Target, an ADF-H domain-containing protein from Pooideae grasses: MANASSGAGVHDDCNLRFVELKSKRLHRFITYKLENQKEIVVENIGERTATYEDFVSKLPENDCRFAVYDFDFFTAEDVPKSRIFYIFWSPDTAKVRSKMLYASSNEKFKRMLDGIQVEMQATDPSEISIDEIKDRAR

Starting binder, a nanobody numbered sequentially along its chain: QVKLEESGGGLVQAGGSLRLSCAASGSISSITITGWFRQAPGKEREFVADIASEDDDTYYADSVKGRFTIYRDNYKNTVYLQMNSLKPEDTAVYYCNAFDSSLSKNYWGQGTQVTVSS

Co-folded model of the target and the binder:
């Protein structure tokens, strides 16, 4: 079965900033947006001091985004760990054409970001609560 | 599941016309956008046009505005792409696409080749 698998283009900065987050731990989060229906670009970069609430505040109520978040936590044995989350933010209140375009690009873009450990899709804020993140990190 | 059956591709001279058809069947009640993408060899897939189920609102890529027209026959559950004033750069495999907004899922046809000769 042959299906179209190519998504929008991806600006070189997308992977560059992701590698900085993953390998150099320079960023807490990155948001990405689809620009002009053609190309995924970096939108926001969160510093290591950013809180989860800071991150969520960057997700628009009425539009889609892709995002990565480097989540730090401690195991039951007090060992520090981290997990890199990939979040496809596709709220029910986004325009349908935006949801379609982001959905068509999601798999290609996610595959280009090597080292994602947890993948999530969210259609409303409760699906990305801090409790959901904690549950998925384990 | 949604099944998309495409037809209407072929070889045409520059300046000519073709009409592509995409018939949808299956669980189509939550399909909110139907449209077309295309992919030329060695290039990324690009959006061409779509039509919304709710109000027949249409949207076109800049490269095809004024030359292509998308429309729907709700009685047949079929979306058409009328392609006029075809250029060699329109040569591509054209894919029908249908989006289910409740599942956030795109469905794709198998593609139909359009070749525009100079």
């Amino acid at each position: 079965m042959a299906n179209a698998s190519s998504g929008a283009g991806v600006h070189d900065d997308c992977n560059l900033r992701f590698v900085e987050l993953k390998s150099k731990r320079l960023h807490r989060f990155i948001t990405y947006k689809l620009e002009n229906q053609k190309e995924i670009v970096v939108e926001n970069i969160g510093e290591r001091t950013a809180t989860y609430e800071d991150f969520v505040s960057k997700l628009p109520e009425n539009d889609c985004r892709f995002a990565v978040y480097d989540f730090d936590f401690f195991t039951a044995e007090d060992v520090p760990k981290s997990r890199i989350f990939y979040i496809f933010w596709s709220p029910d209140t986004a325009k349908v054409r935006s949801k379609m375009l982001y959905a068509s690009s999601n798999e290609k873009f996610k595959r280009m970001l090597d080292g994602i450990q947890v993948e999530m899709q969210a259609t409303d804020p409760s699906e990305i609560s801090i409790d959901e993140i904690k549950d998925r990190a384990r | 599941q949604v099944k998309l059956e495409e037809s209407g591709g072929g070889l045409v001279q520059a300046g000519g016309s073709l009409r592509l058809s995409c018939a949808a069947s299956g669980s189509i009640s939550s399909i909110t956008i139907t449209g077309w993408f295309r992919q030329a060899p060695g290039k990324e897939r690009e959006f061409v046009a779509d039509i919304a189920s709710e109000d027949d609102d249409t949207y076109y890529a800049d490269s095809v505005k004024g030359r292509f027209t998308i429309y729907r026959d709700n009685y047949k559950n079929t979306v058409y792409l009328q392609m006029n004033s075809l250029k060699p750069e329109d040569t591509a495999v054209y894919y029908c696409n249908a989006f289910d907004s409740s599942l956030s899922k795109n469905y794709w046809g198998q593609g139909t080749q359009v070749t525009v000769s100079s």

The site centres on a target helix bearing greasy V96, M100 and L101 among positively charged R97, K99 and K108. The binder meets it with all three CDR loops and its framework. Every structure and change in binding here is computed, not measured. Each mutant is compared with the template, the best design so far.

What verdict would you give F to P at position 99?

Prediction: Strongly unfavourable. In CDR3, F99 rests against the target's V96, K99 and M100. Proline removes that broad ring and constrains the backbone, either of which could explain why the mutant finds no reliable pose.

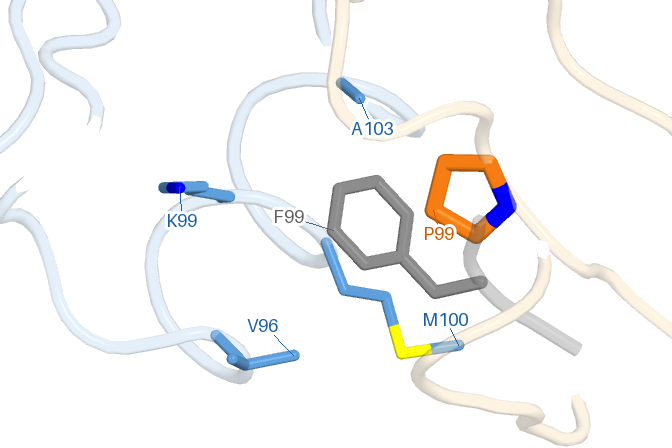
F to P at position 99 near target V96, K99, M100 and A103, with the old side chain gray, the new one orange and target residues blue. In every panel, a dashed line is a polar contact in that particular model; the discussion ignores those that don't recur across predictions.

Do Y to L at position 59, N to D at 97 and S to T at 101 help or hurt?

Prediction: They hurt. In CDR2, Y59 hydrogen-bonds to target Q37 and leans on target R97, while the two CDR3 residues contribute little contact. Leucine cannot make that bond, but with no dependable pose, the blame cannot be apportioned.

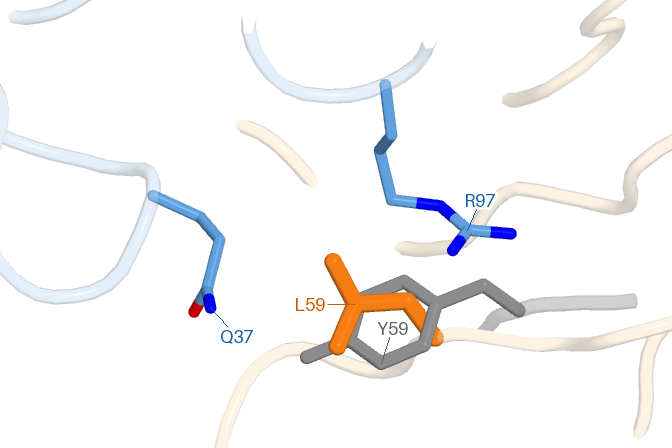
Y to L at position 59, with target Q37 and R97.

How would T to D at position 32, Y to N at 59 and F to V at 99 change the interaction?

Prediction: They would weaken it greatly, leaving no convincing pose. T32 in CDR1 only grazes target V96, so shrinking two well-engaged aromatic side chains is the likelier cause.

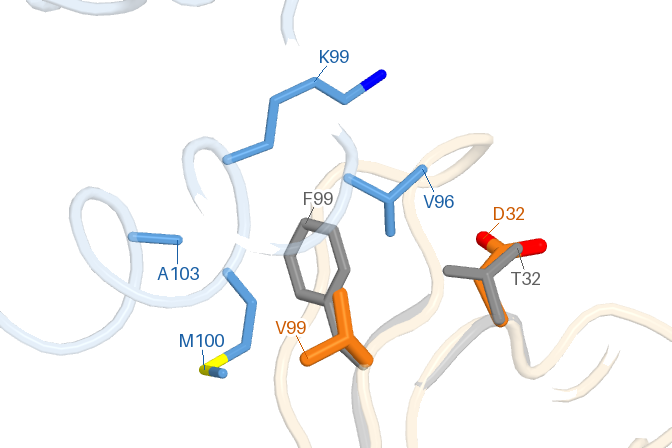
F to V at 99 and T to D at 32, laid onto the template's pose near target V96, K99 and M100.

Does I to L at position 33 undermine what the template does well?

Prediction: No, it builds on it. This CDR1 residue keeps its contacts with target V96 and R97 and adds M100, while the binder's framework F47 gains target L101. Leucine branches farther from the backbone, which may suit this greasy patch. The mutant becomes the template.

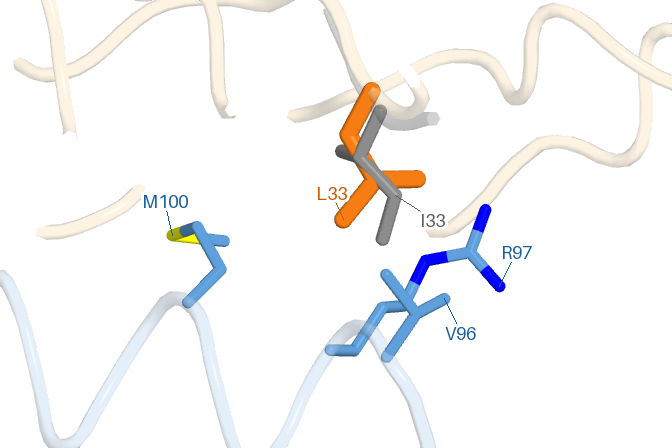
I to L at position 33, with target V96, R97 and M100.

By your best estimate, does L to R at position 33 strengthen, weaken or preserve binding?

Prediction: Weakens it greatly, with no clear pose. Arginine would bring a positive charge to where leucine nestles against target V96, M100 and the already positive R97, a plausible mismatch.

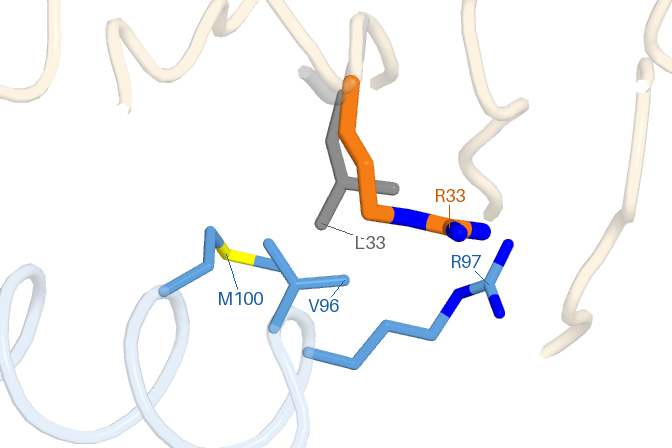
L to R at position 33, laid onto the template's pose near target V96, R97 and M100.

How would you judge F to W at position 99?

Prediction: Favourable; binding goes up. The larger ring holds target K99 and M100 and trades V96 for A103. Binder D57 loses a backbone hydrogen bond with target R97, and binder N106 stops packing against target S104, but the broader aromatic face may compensate. This is the new template.

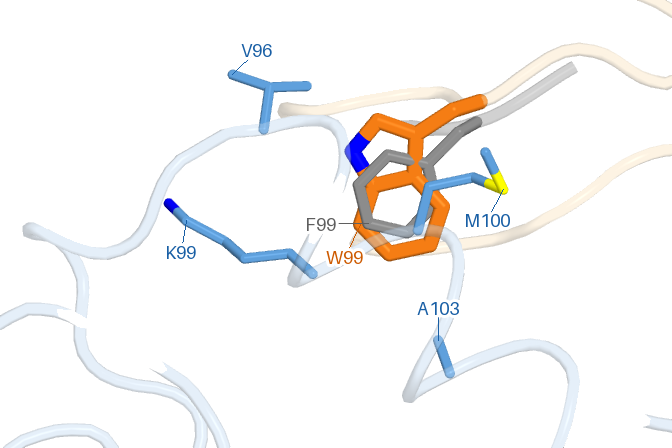
F to W at position 99, with target V96, K99, M100 and A103.

Do D to L at position 50, Y to V at 59 and S to A at 101 help or hurt?

Prediction: They hurt badly. CDR2 loses D50's salt bridge to target R97 and Y59's hydrogen bond to target Q37. The binder docks differently: L50 meets target M100 and S104, V59 meets M100 and L101, and A101 brushes D92 and T123. The lost polar contacts probably helped set its orientation.

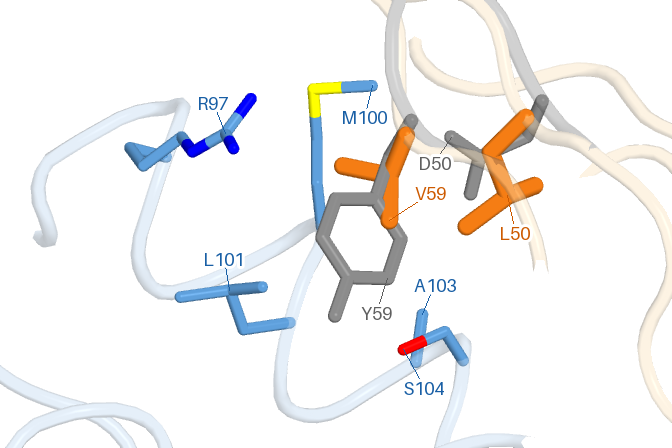
Y to V at 59 and D to L at 50, with the old binder laid onto the new pose near target R97, M100, L101 and S104.

How would S to I at position 104 change the interaction?

Prediction: It would weaken it. This CDR3 serine has no lasting contact, and isoleucine only skims target Q121 and T123. Binder D57 regains its backbone hydrogen bond with target R97, so the contacts do not readily explain the decline.

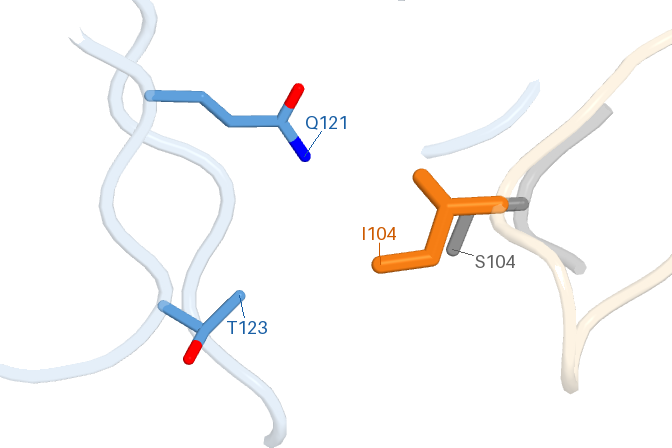
S to I at position 104, with target Q121 and T123.

Does S to K at position 101 undermine the template?

Prediction: Yes, it does. Serine grazes target V96, whereas lysine finds no steady partner. An extra positive charge may be unwelcome near this basic helix, though no contact demonstrates that.

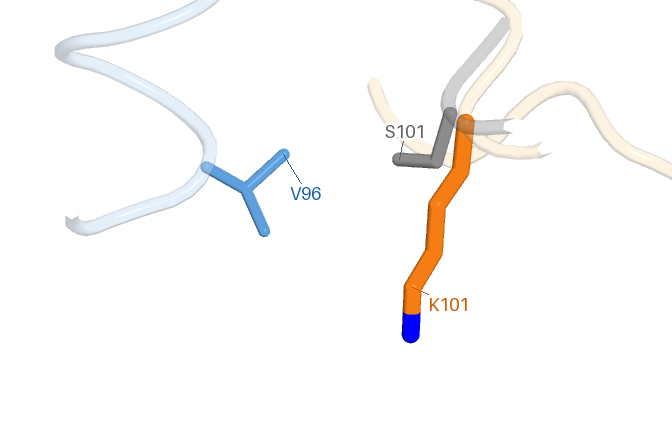
S to K at position 101, with target V96.

What is your best estimate for L to I at position 33, W to M at 99 and S to V at 102?

Prediction: Binding weakens sharply, and no trustworthy pose emerges. S102 in CDR3 has no regular contact to lose, but L33 and W99 both press on target M100. Undoing the earlier gain at 33 while removing the ring at 99 may leave too little packing.

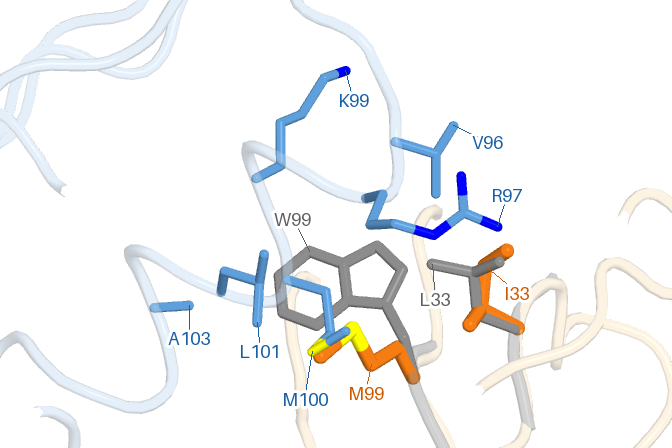
W to M at 99 and L to I at 33, laid onto the template's pose near target V96, R97, K99, M100 and A103.

What verdict would you give D to T at position 57, W to F at 99 and S to I at 104?

Prediction: Favourable; binding goes up. F99 returns to target V96, K99 and M100, and I104 now packs against F88, S90 and Q121, in and beside the target's strands. Binder N106 recovers target S104. In CDR2, T57 gives up the salt bridge to target R97, while D50 packs less on R97 and Y59 less on Q37.

Isoleucine alone was a setback alongside W99, so its value seems to depend on context. Perhaps the smaller ring lets CDR3 settle differently, though the effect of T57 cannot be separated out. All three substitutions enter the template.

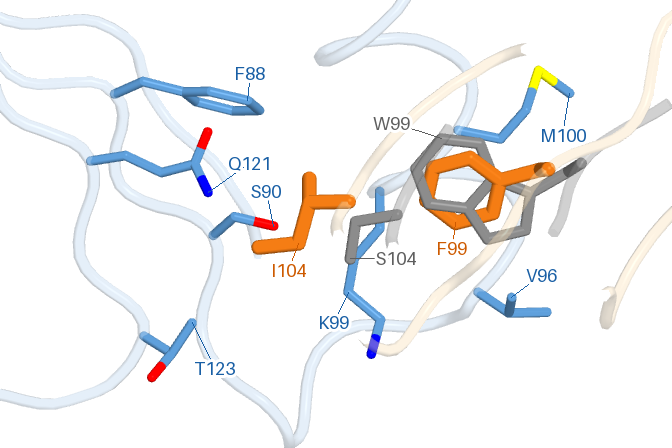
W to F at 99 and S to I at 104, with target F88, S90, V96, K99, M100 and Q121.

Do F to D at position 99, S to D at 101 and I to S at 104 help or hurt?

Prediction: They hurt severely; the mutant has no credible pose. CDR3 gives up both the ring on the target helix and the isoleucine on target F88. Two added negative charges apparently cannot replace that packing, even near a basic surface.

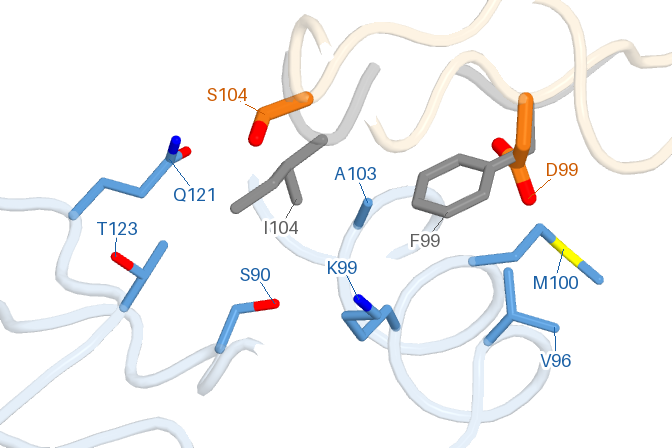
F to D at 99 and I to S at 104, laid onto the template's pose near target S90, V96, K99, M100 and Q121.

How would D to E at position 50 change the interaction?

Prediction: It would weaken it. The salt bridge to target R97 survives, but binder L33, F37 and W108 lose their packing on target R97, L101 and S104, respectively. Glutamate's extra carbon may nudge the surfaces apart.

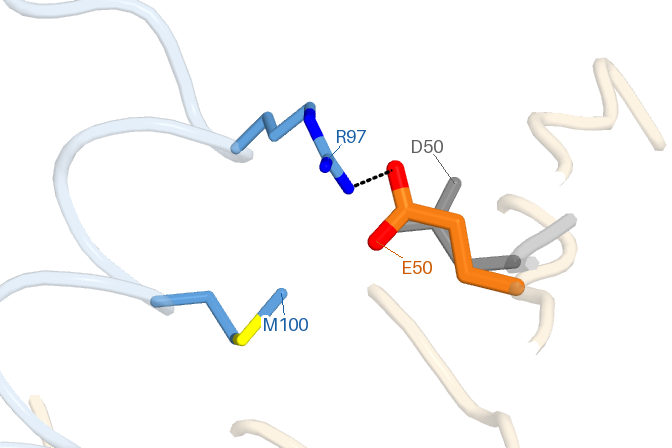
D to E at position 50, with target R97 and M100.

Does F to G at position 99 undermine the template?

Prediction: Yes, severely, and no reliable pose remains. Glycine leaves no side chain to cover target V96, K99 and M100. It loosens a backbone where proline stiffens one, so their shared loss of the ring is the simplest explanation.

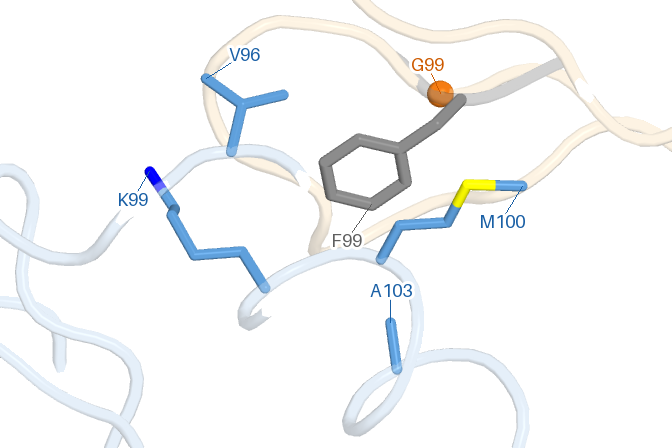
F to G at position 99, with target V96, K99, M100 and A103.

By your best estimate, do L to M at position 33, Y to R at 59 and F to V at 99 strengthen, weaken or preserve binding?

Prediction: They weaken it greatly, with no dependable pose. Methionine is floppier than the leucine on target V96 and M100, arginine replaces Q37's tyrosine partner with a positive charge beside target R97, and valine removes the ring. Any of these could contribute.

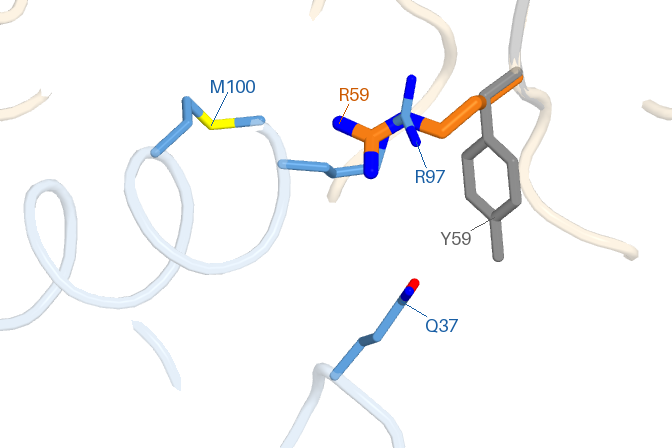
Y to R at position 59, laid onto the template's pose near target Q37, R97 and M100.

The best design carries I to L at position 33, D to T at 57 and S to I at 104. It is predicted to bind far better than the start, with moderate confidence in its interface.

Final sequence: QVKLEESGGGLVQAGGSLRLSCAASGSISSITLTGWFRQAPGKEREFVADIASEDDTTYYADSVKGRFTIYRDNYKNTVYLQMNSLKPEDTAVYYCNAFDSSLIKNYWGQGTQVTVSS

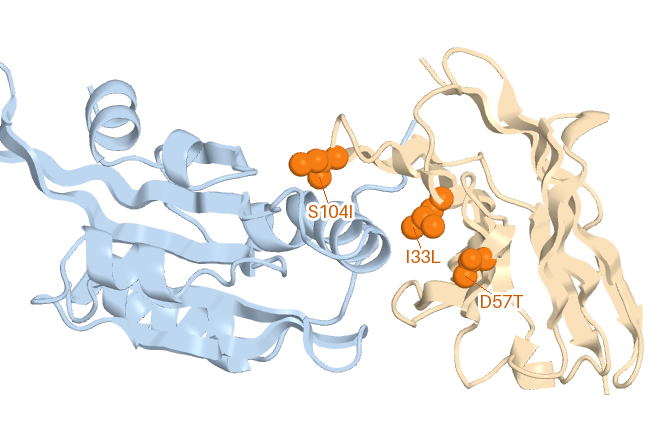
The final complex, with the target pale blue, the binder pale orange and side chains that differ from the start as orange spheres.

The predictions favor a binder that covers target V96 and M100 with hydrophobic side chains: leucine at 33 and an aromatic ring at 99, supported by framework F37 and F47. Isoleucine at 104 extends this surface to target F88 when accompanied by F99 and T57.

Around that core, they favor a short acid at 50 for target R97 and retaining tyrosine at 59 for target Q37, although that tyrosine is never replaced alone. The best design also keeps E44's salt bridge to target K108 and hydrogen bonds from binder R45 and N106 to the target's backbone. The changes to avoid, by these predictions, are a non-aromatic residue at 99, a positive charge at 33 or 101, and a longer acid at 50.